The surface we are looking at belongs to a universal stress protein from Pseudomonadota. It takes in the start of the chain, a helix bearing both leucines and charged side chains, and a largely hydrophobic strand near the C-terminus. A minibinder of 73 residues covered it, setting its first helix against the target's helix and its first strand beside the target's strand. Every statement about binding here rests on a prediction, with structures and outcomes alike computed rather than measured.

The target sequence was: MFKHLLIPTDGSELSKEAVRSGIRLAHELGAKVTALYVMPDYNALIYGAEALLTINAAEFDAHVQKYADKALHFVEHLAREQNVPCATVRTASASIYRAIVKQAQDLDCDLICMASHGRKGISELLLGSETQKVLTHSSIPVLVHRAVPKEREKT

The binder started as: MTPLEQAEKLFDILIRMHKEDGIKVPGLTILDKETGKRHTFEIILYGEEDEDEEENESILRYEEDGEIHEIRR

Predicted structure:
């Protein structure tokens, strides 16, 4: 059963918790992992409200690549510690959920492990909009790491 | 493998992970569109996070034909 997990990450603390759970799960399953970072699409940002901010394309790209490096390195590090085979993929997309679903299909993944929400959300909206869209559009099982509602209050 | 069988296998593994490493996964949703139905399973892992020695029972919860079913371990 599950032999190739796709683990999307955005570098957030909740995402890191999902990564820890996903890597340990892959170890228990004897599965391999692909870590996915979805980068912002520079052209989409330029045509949006931020086009007036005069962003230097080379500086923008360097910051995006550095952040992607950091997020994916975290996953690679954990995978090495647990002897889980791990590959990394970064892709530019204006649509995070479509990139996730497409990569799962292209790489023949059989499970998506992802965080339910970024830094906020404790109600029935615990599922972020991208996670809800992945659940709606995925043709493979999705394991969602949810925030714990025990504290009733979030910052 | 049926969605329920998939969920049960993950449930058993997650229980073990929680006992060994204290991994907290307050809920897991598994969707399978292959049958034209969405099968959502809630996984609730119970274990000691504090000093209380209360009941340590994990729950796999799902709905079938309008009824709530639970598997407890």
């Amino acid at each position: 059963m599950f032999k190739h997990l796709l683990i999307p990450t955005d570098g957030s603390e909740l995402s890191k918790e999902a990564v820890r759970s996903g890597i340990r799960l892959a170890h228990e399953l004897g599965a391999k992992v692909t870590a996915l970072y979805v980068m912002p699409d520079y052209n989409a940002l330029i045509y949006g409200a931020e086009a007036l901010l005069t962003i230097n394309a080379a500086e923008f790209d360097a910051h995006v690549q550095k952040y992607a490096d950091k997020a994916l390195h975290f996953v690679e590090h954990l995978a090495r510690e647990q002897n889980v085979p791990c590959a990394t993929v970064r892709t530019a997309s204006a649509s995070i959920y479509r990139a996730i679903v497409k990569q799962a299909q292209d790489l023949d993944c059989d499970l998506i492990c992802m965080a339910s929400h970024g830094r906020k959300g404790i109600s029935e909206l615990l599922l972020g909009s991208e996670t809800q869209k992945v659940l709606t559009h995925s043709s493979i099982p999705v394991l969602v790491h949810r925030a714990v509602p025990k504290e009733r209050e979030k910052t | 493998m049926t969605p329920l069988e998939q969920a049960e296998k993950l449930f058993d593994i997650l229980i073990r992970m929680h006992k060994e490493d204290g991994i907290k996964v307050p809920g897991l949703t598994i969707l399978d569109k292959e049958t034209g139905k969405r099968h959502t399973f809630e996984i609730i892992l119970y274990g000691e996070e504090d000093e209380d020695e209360e009941e340590n029972e994990s729950i796999l919860r799902y709905e079938e034909d309008g009824e709530i079913h639970e598997i407890r371990r």

Each trial was made on the working design, the best one up to that point, and compared with it.

## Trial 1: Met17

We begin in the binder's first helix, with tryptophan in place of Met17. The predicted effect was strongly negative. Methionine had rested against Arg24, Leu25 and Glu28 of the target, whereas the variant could not be placed reliably. A rigid indole was probably too bulky for a space that suited a slim, flexible chain.

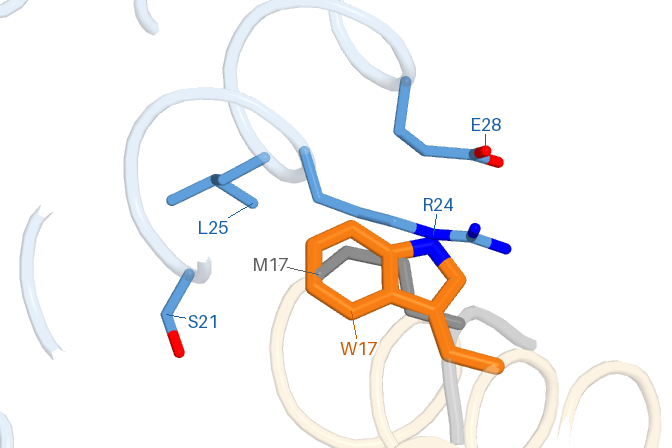
Tryptophan (orange) in place of Met17 (gray), with target Ser21, Arg24, Leu25 and Glu28 (blue). Only one of the repeated predictions is pictured each time, with dashes for its possible hydrogen bonds; a bond that most other predictions lack is treated as absent in the text.

## Trial 2: Gln6 and Arg38

Phenylalanine in place of Gln6, together with tyrosine in place of Arg38, was predicted to be highly deleterious. Gln6, in the first helix, had lain against target Phe2. Arg38, in the second strand, had hydrogen-bonded to the backbone of target Leu135 and Thr136. No dependable complex emerged. Losing arginine's hydrogen bonds is a plausible cause, but neither substitution was tested alone.

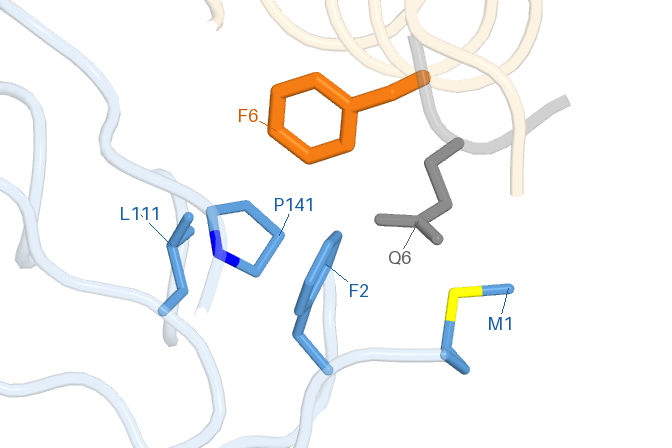
Phenylalanine in place of Gln6, with target Met1, Phe2, Leu111 and Pro141.

## Trial 3: Leu31

In the first strand, valine in place of Leu31 was predicted to be neutral. Leucine had only grazed target Ile140, and valine settled against Ser139. One modest contact apparently replaced another, and the working design kept its leucine.

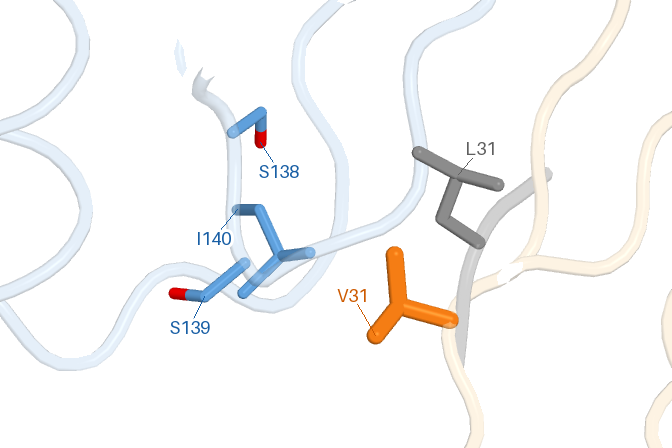
Valine in place of Leu31, the old binder overlaid on the new pose, with target Ser138, Ser139 and Ile140.

## Trial 4: Leu10

Back in the first helix, phenylalanine in place of Leu10 had a large negative predicted effect. Leucine had nestled against the target's Phe2 and Leu25, and with the ring there, the binder's position became uncertain. Both side chains are hydrophobic, which suggests that size and shape mattered here.

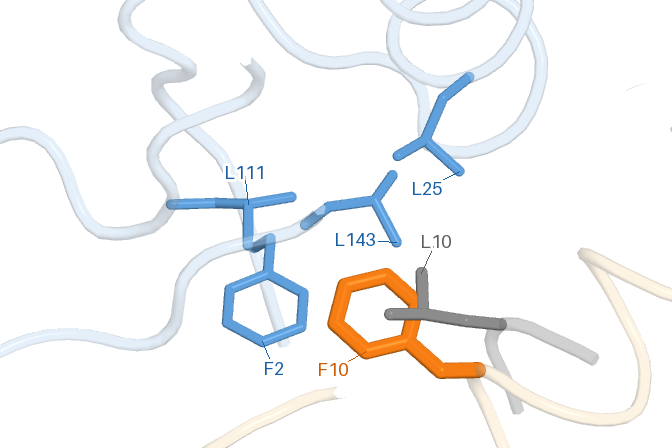
Phenylalanine in place of Leu10, with target Phe2, Leu25, Leu111 and Leu143.

## Trial 5: Lys9

With methionine in place of Lys9, one residue earlier in the helix, the predicted effect was negative. Lysine had touched target Met1, while methionine reached Phe2 as well. Added hydrophobic contact would ordinarily seem helpful, so the contacts did not explain this result.

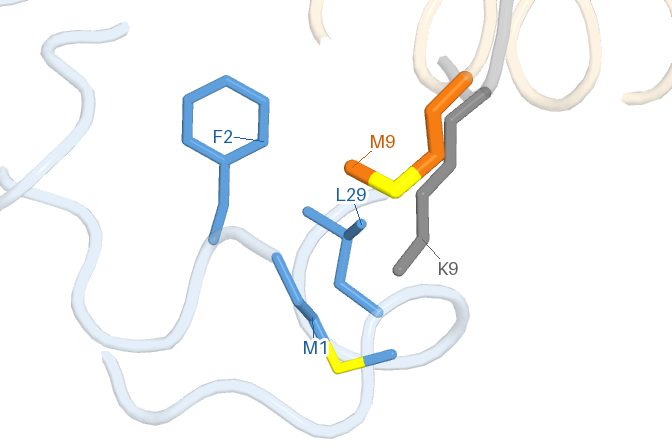
Methionine in place of Lys9, with target Met1, Phe2 and Leu29.

## Trial 6: Lys33 and Glu49

Glutamate in place of Lys33 and glutamine in place of Glu49 together made no appreciable difference to the prediction. Neither loop position held a consistent contact with the target before or after, which may be why the changes in charge were tolerated. Neither was carried forward.

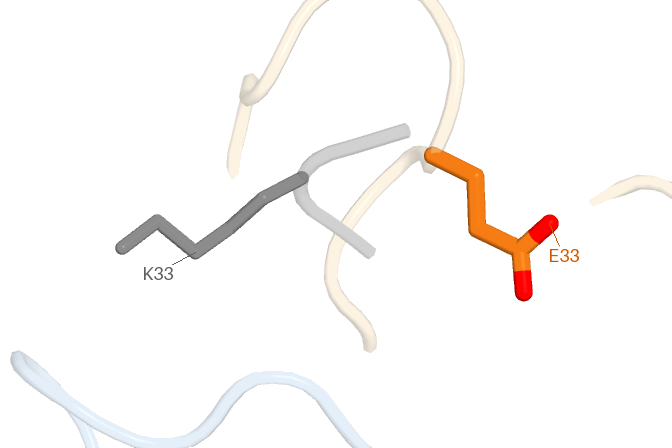
Glutamate in place of Lys33, the old binder overlaid on the new pose, with no target residue near enough to draw.

## Trial 7: Glu42

Leucine in place of Glu42, in the binder's second strand, was predicted to be deleterious. Neither residue engaged the target steadily, so the interface contacts offered no explanation.

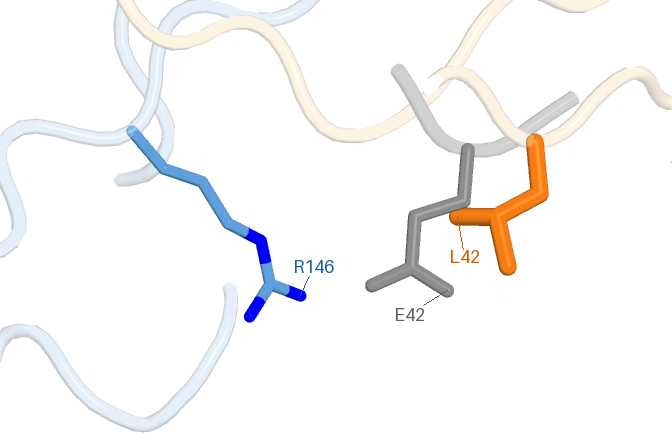
Leucine in place of Glu42, with target Arg146.

## Trial 8: Arg16

For tyrosine in place of Arg16, in the first helix, the predicted effect was sharply negative. Arginine had formed a salt bridge with target Glu28, and the variant found no convincing placement. An uncharged tyrosine cannot replace that pairing, which probably helped hold the helix at this site.

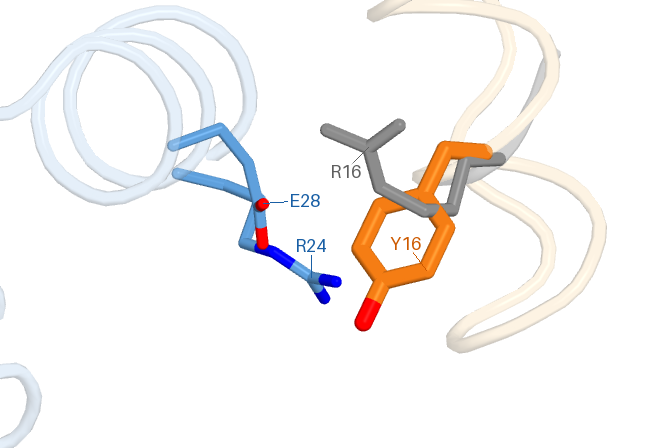
Tyrosine in place of Arg16, with target Arg24 and Glu28.

## Trial 9: Thr29

Isoleucine in place of Thr29, in the first strand, came out neutral in the prediction. Threonine had leaned on target Leu135, whereas isoleucine merely brushed Val142. Extra hydrophobicity seemed to buy nothing, and threonine stayed.

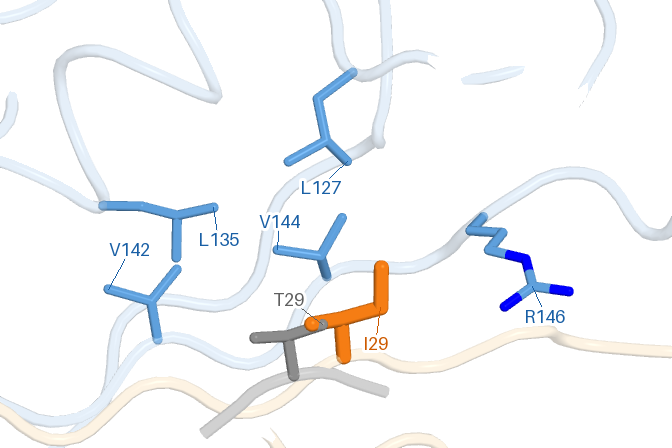
Isoleucine in place of Thr29, with target residues including Leu135, Val142 and Val144.

## Trial 10: Lys9 and Glu20

Valine in place of Lys9 came with aspartate in place of Glu20, and the pair was predicted to be strongly deleterious. Lys9 had contacted target Met1, and Glu20 had made a salt bridge with target Arg24. The variant gave no trustworthy arrangement. Valine and aspartate both suit helices less well, and aspartate has a shorter reach, so either substitution could have been responsible.

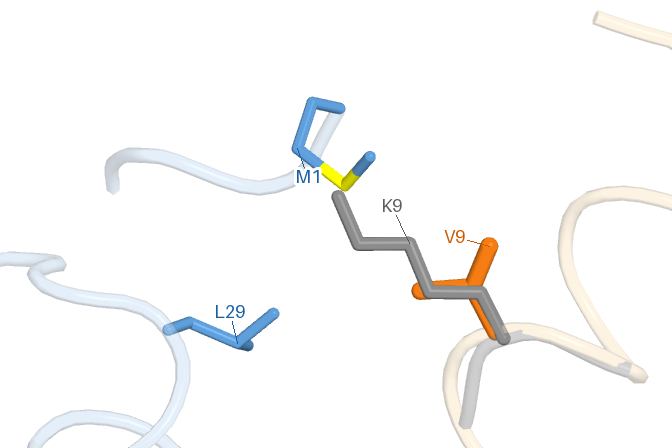
Valine in place of Lys9, with target Met1 and Leu29.

## Trial 11: Lys9 and Arg16

Leucine in place of Lys9, combined with tyrosine in place of Arg16, was predicted to be neutral. The binder, however, sat differently. Position 9 left target Met1 for Tyr42, and position 16 gave up its salt bridge with target Glu28 to lie against Lys66 and Tyr67. This was therefore no evidence that tyrosine suited the original site, and the working design stayed unchanged.

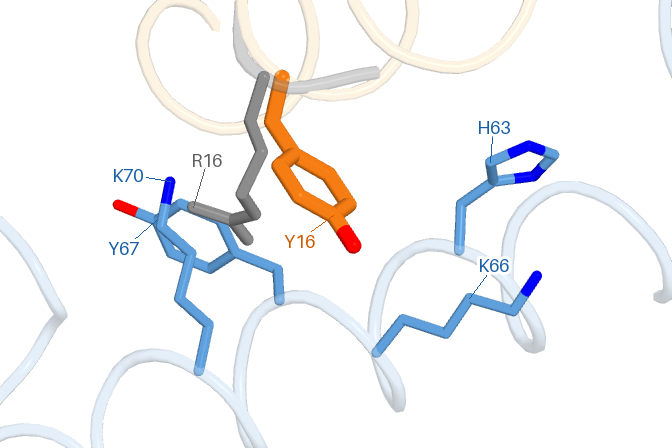
Tyrosine in place of Arg16, the old binder overlaid on the new pose, with target His63, Lys66, Tyr67 and Lys70.

## Trial 12: Lys24 and Thr29

Aspartate in place of Lys24, together with glutamine in place of Thr29, had a large positive predicted effect. In the loop before the first strand, lysine had scarcely reached target His145. Aspartate lay against target Arg146 and formed a salt bridge with it, while its backbone hydrogen-bonded to His145 and to the backbone of Arg146. Gln29 kept the contact with target Leu135 and added a main-chain hydrogen bond with Val142. Elsewhere, binder Ile13 lost touch with target Leu25.

An acid suits a neighbouring arginine better than lysine does, and the backbone bonds suggest closer pairing with the target's strand. The credit could not be divided, and both substitutions entered the working design.

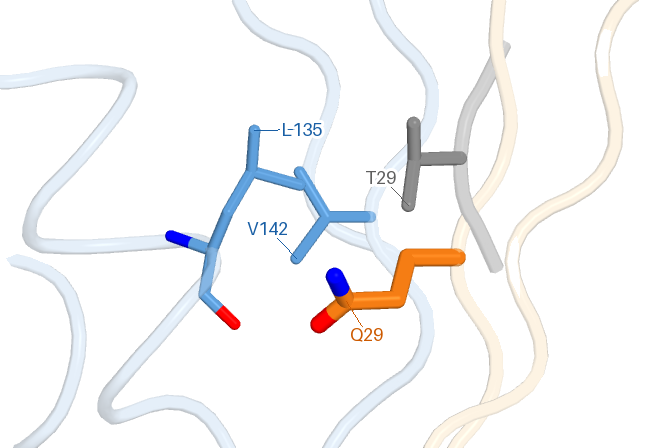
Glutamine in place of Thr29, the old binder overlaid on the new pose, with target Leu135 and Val142.

## Trial 13: Asp24 and Leu28

Phenylalanine in place of both Asp24 and Leu28 was predicted to be severely deleterious. Asp24 had paired with target Arg146, and Leu28, in the first strand, had rested on target Leu143. The binder no longer had a well-defined placement. The lost charge, crowding along the strand, or both might account for that.

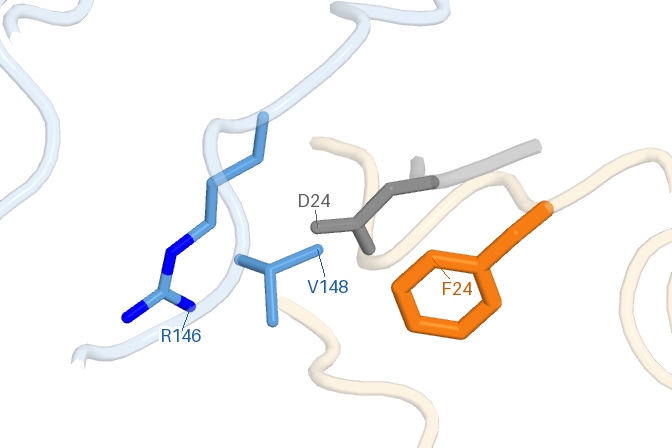
Phenylalanine in place of Asp24, with target Arg146 and Val148.

## Trial 14: Leu10

With lysine in place of Leu10, the predicted effect was strongly negative. In the working design this leucine sat among target Phe2, Leu25 and Leu29, and the variant yielded no reliable complex. Burying a charge in that oily patch was probably costly. Taken with the phenylalanine result, this pointed to a need for a hydrophobic side chain of moderate size.

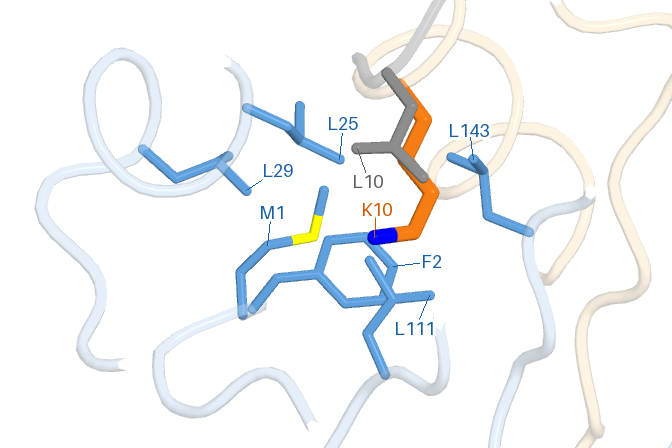
Lysine in place of Leu10, the variant overlaid on the earlier pose, with target residues including Phe2, Leu25 and Leu29.

## Trial 15: Asp24 and Lys33

Glutamine in place of both Asp24 and Lys33 was predicted to be deleterious. Gln24 still hydrogen-bonded to target His145 and Arg146, but lost the salt bridge and the main-chain pairing with Arg146. Gln33 bonded to the backbone of target Ser139, a residue that lysine had only skimmed. Binder Thr40 and Glu42 also gained contacts with target Ile122 and Gly121, respectively. The losses at position 24 may have outweighed these gains, although that substitution was not isolated.

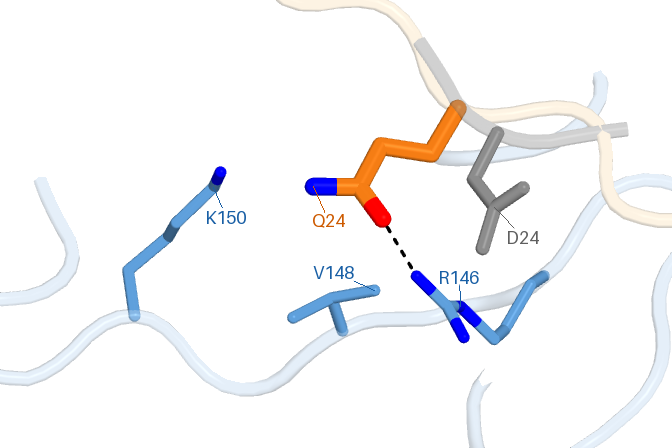
Glutamine in place of Asp24, with target Arg146, Val148 and Lys150.

## Trial 16: Gln6 and Lys9

The predicted effect of methionine in place of Gln6, with histidine in place of Lys9, was negligible. Position 6 kept target Phe2 but let go of Met1, and position 9 traded a faint contact with target Met1 for faint ones with Phe2 and Leu29. This end of the helix seemed to allow some variation, but neither substitution was kept.

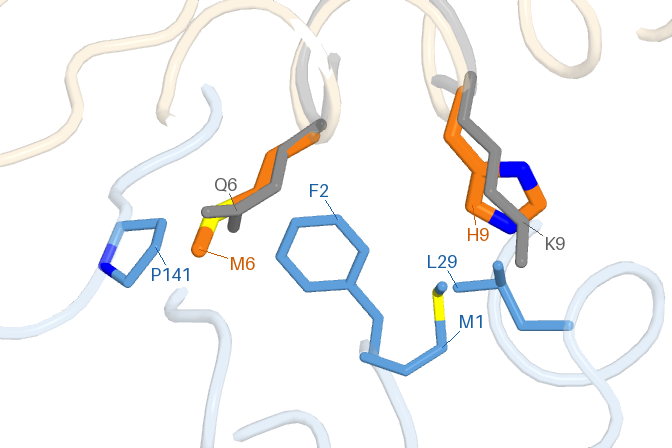
Methionine in place of Gln6 and histidine in place of Lys9, with target Met1, Phe2, Leu29 and Pro141.

## Trial 17: Gly27

Leucine in place of Gly27, in the first strand, was predicted to be beneficial. Glycine had offered only a main-chain hydrogen bond with target Val144. Leucine preserved it and laid its side chain against target Leu125, Leu135 and Val144, apparently covering a hydrophobic patch that glycine had left open. It joined the working design.

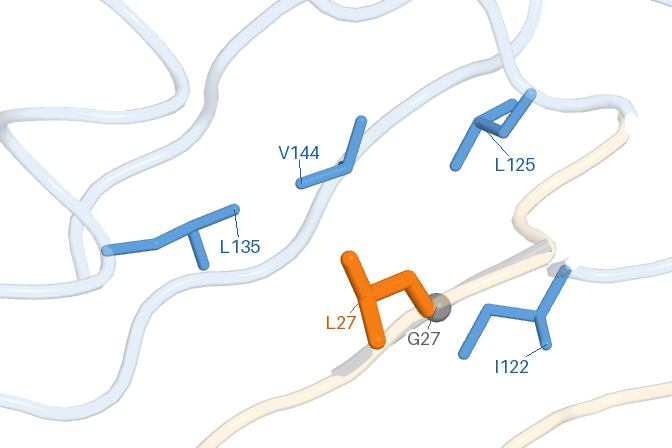
Leucine in place of Gly27, with target Ile122, Leu125, Leu135 and Val144.

## Trial 18: Lys33

Glycine in place of Lys33 was predicted to be neutral. This loop lysine had by now come to rest on target Ser139, and glycine made no lasting contact. That interaction seemed to contribute little, and the working design retained lysine.

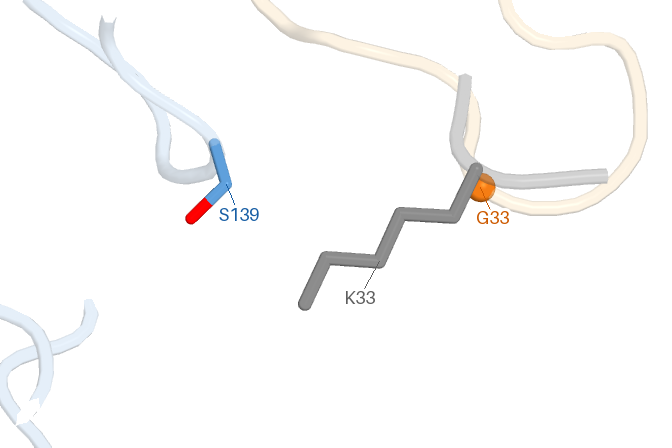
Glycine in place of Lys33, with target Ser139.

## What the predictions favored

The best design overall carried aspartate in place of Lys24, leucine in place of Gly27 and glutamine in place of Thr29. Their combined predicted effect relative to the start was strongly positive, and the interface was modelled with confidence.

Its sequence was: MTPLEQAEKLFDILIRMHKEDGIDVPLLQILDKETGKRHTFEIILYGEEDEDEEENESILRYEEDGEIHEIRR

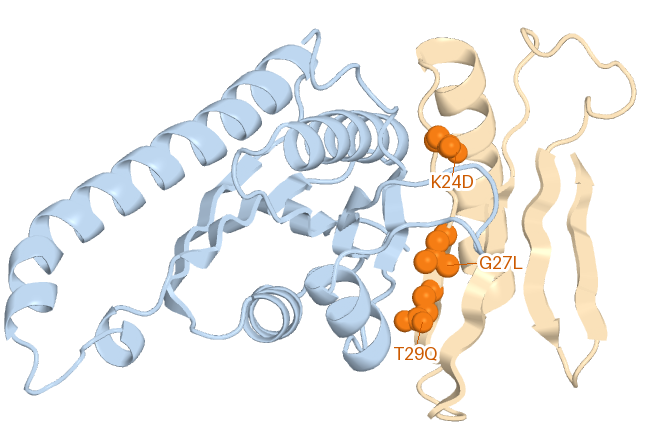
The whole final complex, with the target pale blue, the binder pale orange and the side chains that differ from the start as orange spheres.

So what did this target want from a binder? Along the binder's helix, the predictions favored hydrophobic side chains of moderate size: Leu10 against target Phe2 and Leu29, and Met17 against target Leu25. Complementary charges lay beside them, with Arg16 facing target Glu28, and Glu20 and Asp21 facing target Arg24.

Along the binder's loop and first strand, they favored backbone pairing with target Val142, Val144 and Arg146. An acid at position 24, next to target Arg146, and glutamine at 29 were supported as a pair. Leucine at 27, covering target Leu125, Leu135 and Val144, was supported on its own. The favored design also kept Leu28 on target Leu143, and Arg38 bonded to the backbone around target Thr136.

The predictions argued against aromatic bulk at binder positions 10 and 17, a positive charge at 10, and giving up the salt bridge at 16 or, less certainly, at 24. Added hydrophobicity was no general remedy, since methionine at 9 and leucine at 42 were both disfavored. It paid off in the predictions where the backbone was already paired and a nonpolar patch of the target lay within reach.